# Mutating a nanobody against a bacterial acyltransferase

The target, a bacterial acyltransferase or one domain of it: MAEEKIDIGSHCLISWNVNVWIGMNAVILKGVTIGDNSVVAAGAVVTKSIAPNTIVAGNPAVVVKTF

The starting nanobody: QVQLVESGGGLVQAGDSLRLSCAASGRTDSIKAMGWFRQALGKEREFVAVILWSSGDTYYTDSVKGRFTISRDNAKNTVYLQMNSLKPEDTAVYYCARLDEDYAGGYYLAEIYDYWGQGTQVTVSS

The predicted pose of the binder on its target:
């Protein structure tokens, strides 16, 4: 993880759980919430909040799967 | 303070129509989505419909597609649910829900909504 970068903007809220997976080089803009049990794919640019149990990918990040 | 006030519920016969309204107050420039959920006796609250405030995009649960239409009046900060061809299985308390945050998806999930109305009863007799 030393060479991985996660760019989290100010005033972001990452949810309470331990099951949020944030891939290498993901960008998470300020003011978004990452819901429980969600996955942010590598290289994703998260511009909107992510509901729980959701996988997002891409730039801008979109939902690719829900559990 | 944010408040949501539902109106328009009632007792109708199968095949009838009803129009629900929900007026939002408090920080109305923050509204990102508004929608409707319903809860039948003995069941969990379920998604019915949502409208995204800026885009006007709408989403519906499958059982109401083609029968229900959600719409909005931005000037009045009000969302409407036109319910046509009502069936007894549509009987429920209908709740207005408001979300003040943009989401990438998952608007059918009750847990993401910030504010809720007190509900209005819709009863459809056969």
């Amino acid at each position: 993880m030393a060479e991985e970068k996660i760019d989290i903007g100010s005033h972001c809220l990452i949810s309470w759980n331990v099951n949020v997976w944030i891939g290498m080089n993901a960008v998470i803009l300020k003011g978004v919430t990452i819901g429980d049990n969600s996955v942010v794919a590598a290289g994703a640019v998260v511009t909107k909040s992510i509901a729980p149990n959701t996988i997002v990918a891409g730039n801008p990040a979109v939902v690719v799967k829900t559990f | 303070q944010v408040q949501l006030v539902e109106s328009g519920g009632g007792l109708v016969q199968a095949g009838d129509s009803l129009r629900l309204s929900c007026a939002a107050s408090g920080r109305t420039d923050s509204i990102k989505a508004m929608g409707w959920f319903r809860q039948a006796l003995g069941k969990e609250r379920e998604f019915v419909a949502v409208i995204l405030w800026s885009s006007g995009d709408t989403y519906y649960t499958d059982s109401v597609k083609g029968r229900f239409t959600i719409s909005r009046d931005n000037a009045k900060n009000t969302v409407y649910l036109q319910m046509n061809s009502l069936k007894p299985e549509d009987t429920a308390v209908y709740y207005c829900a408001r979300l003040d945050e943009d989401y990438a998806g998952g608007y059918y999930l009750a847990e993401i909504y910030d504010y809720w109305g007190q509900g209005t009863q819709v009863t459809v007799s056969s």

The nanobody's CDR3 loop lies against the target's Lys48 to Pro52 stretch and reaches Thr33. Numbering is sequential along each chain, so residues above 100 are the nanobody's and all lower ones named here are the target's. All structures and outcomes are computed, and none has been tested experimentally. Each variant is compared with the template, the best design so far.

## Tyr103 to Gln, Glu111 to Asp

Tyr103 rests against Ser49, Ile50 and Ala51, and Glu111 against Pro52. What happens with glutamine at 103 and aspartate at 111?

Predicted affinity decreases sharply. The variant has no reliable pose, so its contacts are unknown, but both replacements offer less surface for packing.

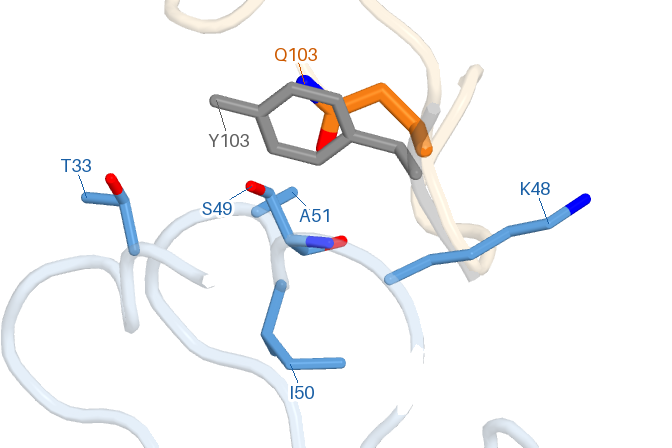
Tyr103 to Gln, with the old side chain gray, the new one orange, and target residues including Ser49, Ile50 and Ala51 blue. Only one of the repeated predictions is pictured each time, with dashes for its possible hydrogen bonds; only those that persist from model to model count as bonds in the text.

## Asp102 to Glu, Tyr103 to Ser

Asp102 lies against Lys48 and hydrogen-bonds to Ser49, backbone to backbone. How does lengthening it fare when serine replaces the Tyr103 ring over Ser49 to Ala51?

The variant comes out far behind in the prediction, and its placement is uncertain. Glutamate preserves the charge, making the missing ring a plausible but unproven cause.

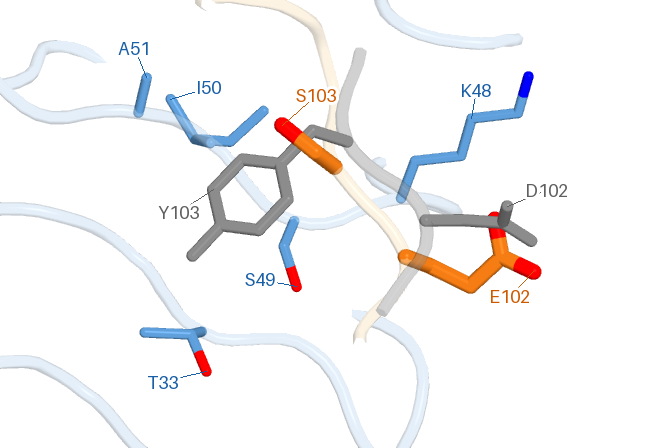
Tyr103 to Ser and Asp102 to Glu, overlaid on the template's pose near Lys48 to Ala51.

## Glu101 to Arg, Glu111 to Arg

Glu101 hydrogen-bonds to Thr33 and Ser49, while Glu111 meets Pro52. What does reversing both charges do?

It is expected to reduce affinity, and no dependable pose emerges. Two long, positive side chains may be unwelcome near the target's Lys48.

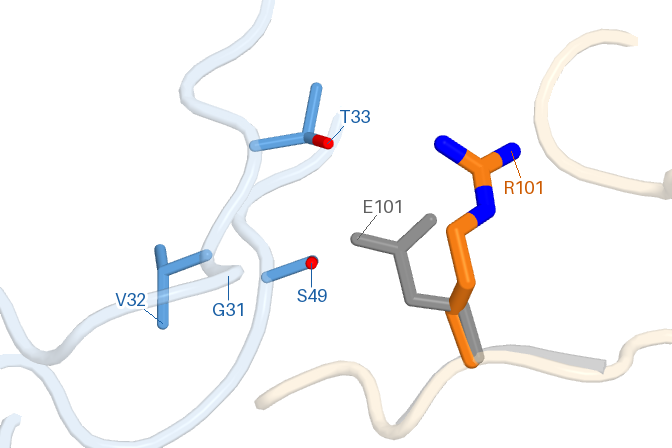
Glu101 to Arg, beside the target's Thr33 and Ser49.

## Ala104 to Tyr, Glu111 to Ser

Ala104 makes only a backbone hydrogen bond with Ser49, and Glu111 leans on Pro52. What follows from enlarging the first and shrinking the second?

Predicted affinity increases, and this variant becomes the template. Tyr104 keeps the backbone bond, packs against Lys48, Ile50, Ala61 and Val63, and hydrogen-bonds to Thr47 and the backbones of Thr47 and Lys48. Ser111 only grazes Pro52, and Glu101 stops packing against Ser49. The likely gain is a ring covering a largely nonpolar patch with polar partners at its rim, though the two mutations are not separated.

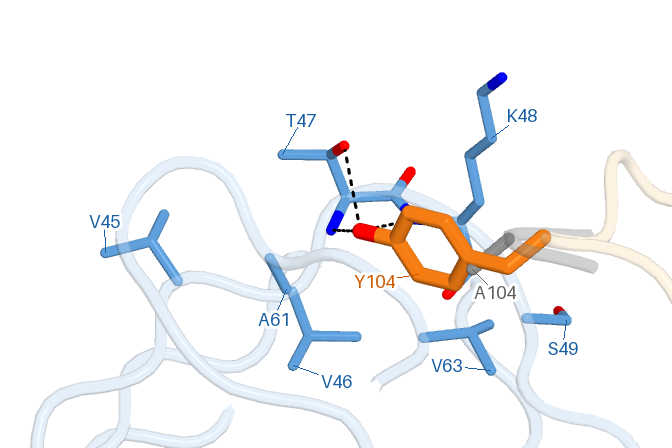
Ala104 to Tyr, among the target's Thr47, Lys48, Ser49, Ala61 and Val63.

## Glu101 to Ala, Leu109 to Tyr

Glu101 still hydrogen-bonds to Thr33 and Ser49, whereas Leu109 just brushes Ala51 and Pro52. How do alanine at 101 and tyrosine at 109 compare?

The pair comes out ahead in the prediction, and both mutations join the template. Ala101 hardly reaches Ser49, but Tyr109 lies across Ala51, Pro52 and Asn53 and hydrogen-bonds to Asn53. Aromatic rings stack well on proline, so this contact may outweigh the lost glutamate bonds.

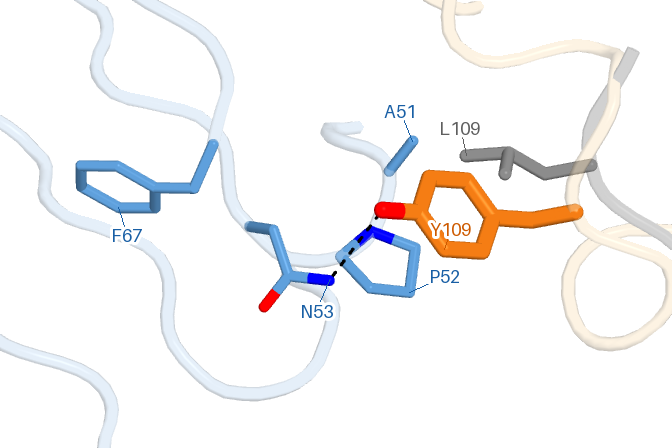
Leu109 to Tyr, beside the target's Ala51, Pro52 and Asn53.

## Asp102 to Ser, Tyr109 to Phe

Asp102 contacts Lys48 and Ser49, and Tyr109 spans Ala51 to Asn53. What if one loses its charge and the other its hydroxyl?

A large drop in predicted affinity follows. Ser102 scarcely meets its former partners, and Phe109 keeps Pro52 and Asn53 but loses Ala51 and the hydrogen bond. Tyr104 gains contacts with Val46, Ala51 and Ala61 while losing its bond to the Lys48 backbone, suggesting that the loop settles differently.

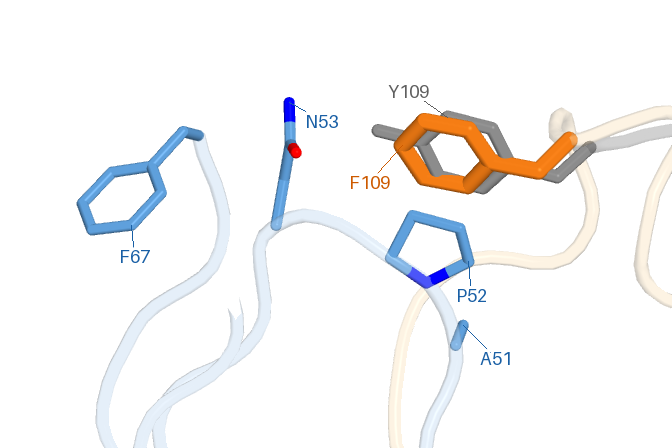
Tyr109 to Phe, near the target's Ala51, Pro52 and Asn53.

## Tyr103 to Gln, Tyr104 to Ile

Tyr103 covers Ser49 to Ala51, and Tyr104 reaches from Thr47 to Val63. How do glutamine and isoleucine serve in their places?

These mutations are expected to reduce affinity greatly, and the variant cannot be placed reliably. Removing both rings probably strips away much of the central packing.

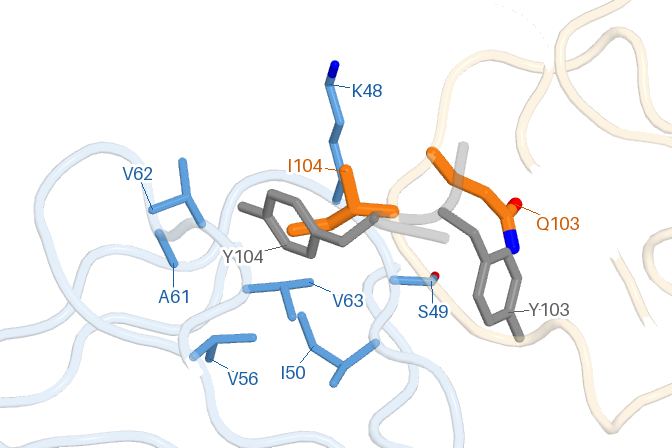
Tyr104 to Ile and Tyr103 to Gln, near the target's Lys48 to Ala61 region and Val63.

## Tyr103 to Lys, Tyr109 to Arg

Between them, Tyr103 and Tyr109 cover Ser49 through Asn53. What is the effect of positive side chains at both positions?

Predicted affinity decreases steeply, with no trustworthy pose. That stretch is uncharged, so flexible cations probably find little to make up for the flat rings.

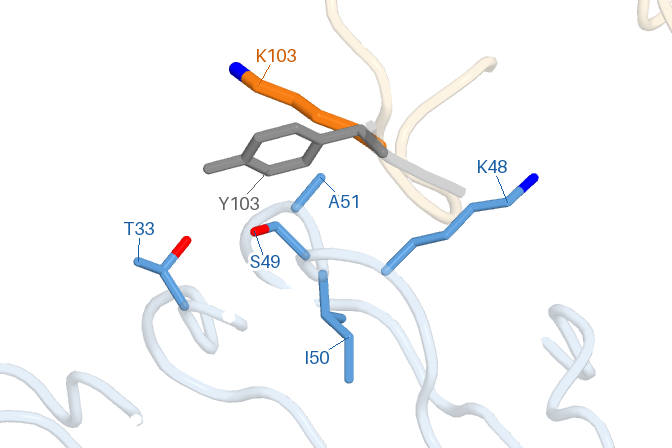
Tyr103 to Lys, beside the target's Ser49, Ile50 and Ala51.

## Gly106 to Asn, Ile112 to Trp

Gly106 skims Ala51, and Ile112 packs against it. What comes of enlarging both?

The prediction puts this variant far behind and leaves its pose unresolved. Tryptophan may crowd the interface, or the loop may need glycine's flexibility.

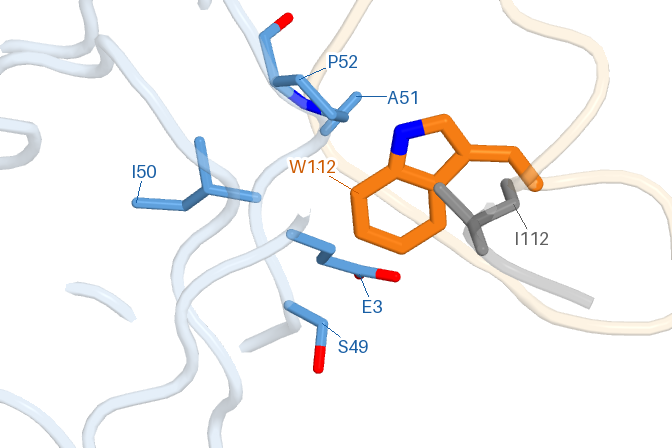
Ile112 to Trp, near the target's Ser49 to Pro52.

## Asp102 to Thr, Tyr109 to Leu

Asp102 sits against Lys48 and bonds to Ser49, while Tyr109 covers Ala51 to Asn53. How does threonine at 102 fare with the original leucine at 109?

Predicted affinity decreases greatly. Thr102 retains the aspartate's contacts, but Leu109 only brushes Ala51 and Pro52. This points to the lost tyrosine, although removing a negative charge near Lys48 may also matter.

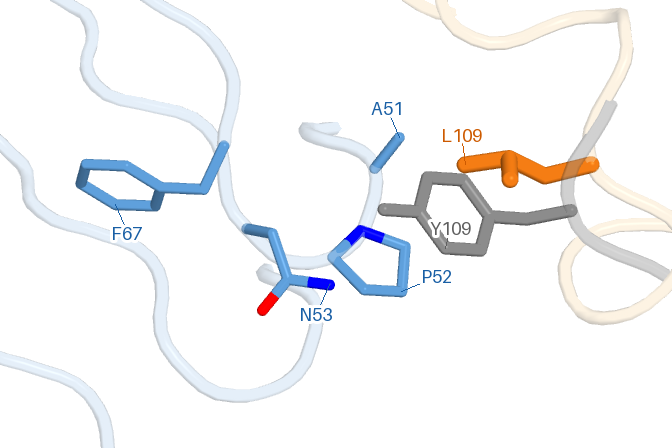
Tyr109 to Leu, near the target's Ala51, Pro52 and Asn53.

## Asp102 to Tyr, Ser111 to Gly

Asp102 meets Lys48 and Ser49, and Ser111 lightly touches Pro52. What do a ring at 102 and glycine at 111 bring?

They are expected to reduce affinity sharply, and no convincing pose is found. Tyrosine may be too bulky here, or glycine may loosen the loop.

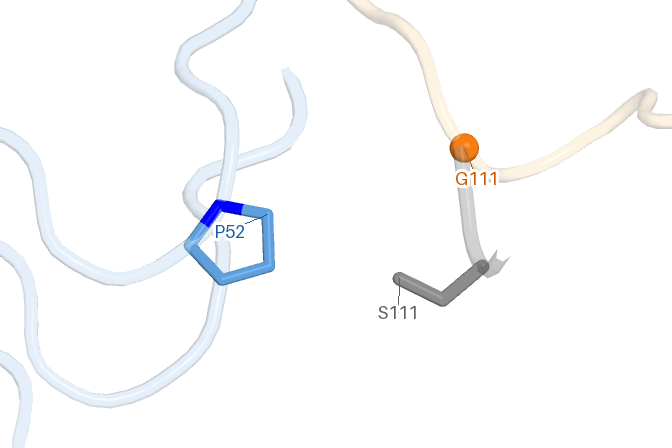
Ser111 to Gly, overlaid on the template's pose beside the target's Pro52.

## Tyr104 to Ala, Ser111 to Arg

Tyr104 bonds to Thr47 and packs against Lys48, Ile50, Ala61 and Val63, while Ser111 grazes Pro52. What happens when the first shrinks and the second grows?

The result comes out far behind in the prediction. Arg111 forms a salt bridge with Asp36, but Ala104 keeps only its backbone bond to Ser49. The new ion pair apparently cannot compensate for the uncovered patch.

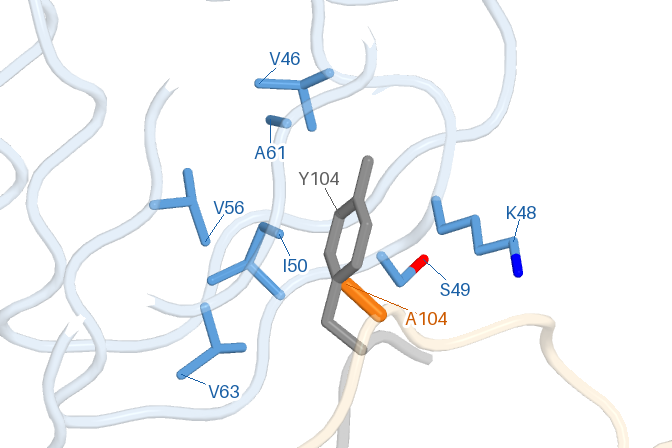
Tyr104 to Ala, near the target's Lys48, Ile50, Ala61 and Val63.

## Tyr104 to Phe, Tyr109 to His

Tyr104 hydrogen-bonds to Thr47 and Lys48, and Tyr109 to Asn53. How do other aromatic rings compare?

Predicted affinity falls a long way. Phe104 keeps the packing and adds Val56, but loses the bonds to Thr47 and Lys48. His109 contacts only Pro52. Both hydroxyls may matter, though the smaller ring at 109 could also contribute.

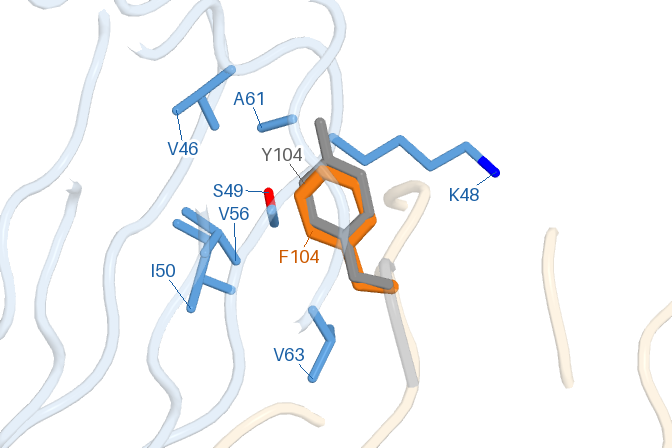
Tyr104 to Phe, among the target's Lys48, Ile50, Val56, Ala61 and Val63.

## Tyr104 to Phe, Ser111 to Asp

What if Tyr104 gives up the hydroxyl facing Thr47, while Ser111, at the edge of Pro52, becomes acidic?

This is expected to reduce affinity substantially. Phe104 packs extensively without bonding to Thr47 or Lys48, and Asp111 makes no lasting target contact. With Tyr109 intact, the case for the hydroxyl at 104 grows, although the added charge could share the blame.

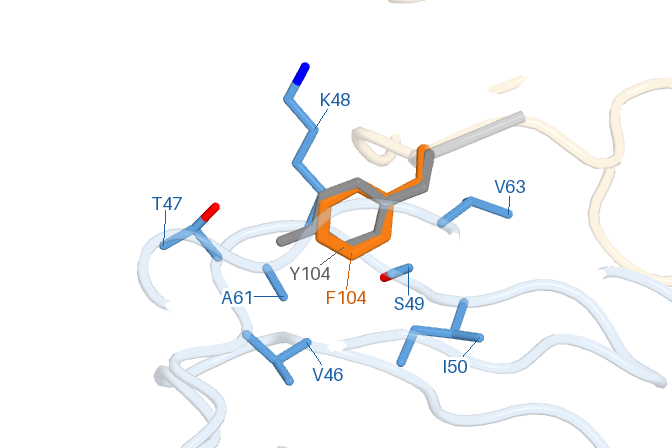
Tyr104 to Phe, near the target's Thr47, Lys48, Ile50, Ala61 and Val63.

## Tyr104 to Arg, Ser111 to Ile

Tyr104 occupies the patch between Lys48 and Val63, and Ser111 borders Pro52. How do arginine at 104 and isoleucine at 111 perform?

The variant lands far behind in the prediction, without a settled pose. Arginine would bring a positive charge to nonpolar residues and Lys48, probably a poor match.

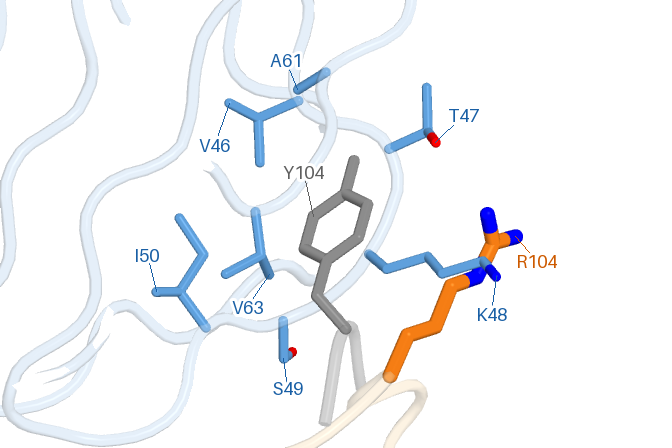
Tyr104 to Arg, overlaid on the template's pose near Thr47, Lys48, Ile50, Ala61 and Val63.

## Ala101 to Leu, Gly106 to Ser

Ala101 has only faint contact with Ser49, as does Gly106 with Ala51. What does more bulk at each do?

Predicted affinity decreases markedly. Leu101 finds no steady partner, and Ser106 merely brushes Ala51, Thr54 and Thr66. Asp102 loses its Ser49 bond, while Tyr104 trades its bonds to the Thr47 and Lys48 backbones for contacts with Val46, Ala51 and Ala61. The mutations seem to act by displacing the loop.

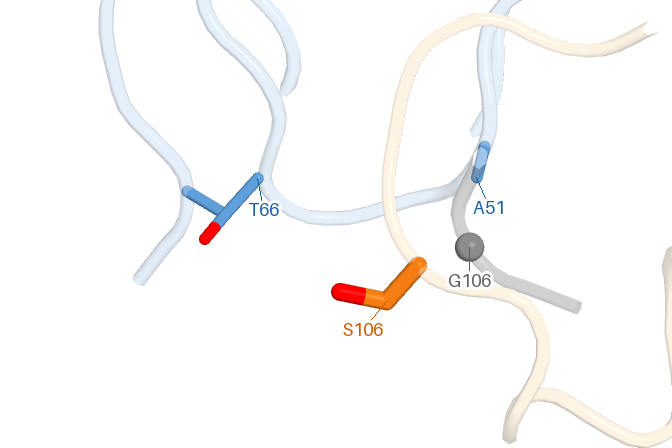
Gly106 to Ser, near the target's Ala51 and Thr66.

## What this target wants from a binder

The best design carries Glu101 to Ala, Ala104 to Tyr, Leu109 to Tyr and Glu111 to Ser. It has a confidently modelled interface and comes out far ahead of the start in the prediction.

Its sequence: QVQLVESGGGLVQAGDSLRLSCAASGRTDSIKAMGWFRQALGKEREFVAVILWSSGDTYYTDSVKGRFTISRDNAKNTVYLQMNSLKPEDTAVYYCARLDADYYGGYYYASIYDYWGQGTQVTVSS

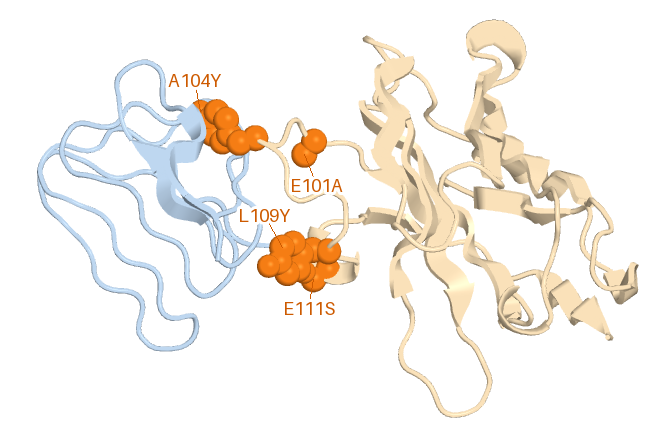
The final complex, with the target pale blue, the nanobody pale orange and the mutated side chains as orange spheres.

The predictions favor three tyrosines in the nanobody. Tyr103 covers Ser49 to Ala51, Tyr104 fills the patch by Ile50, Ala61 and Val63 while hydrogen-bonding around Thr47, and Tyr109 lies over Pro52 and bonds to Asn53. The backbones of Asp102 and Tyr104 pair with Ser49, with Asp102 beside Lys48 and Ile112 against Ala51. Small residues appear to suit 101, 106 and 111.

The predictions disfavor replacing those tyrosines, even with other rings, putting positive charges in their place, or adding bulk at 106 and 112. Since every variant carries two mutations, these preferences for individual positions remain inferences.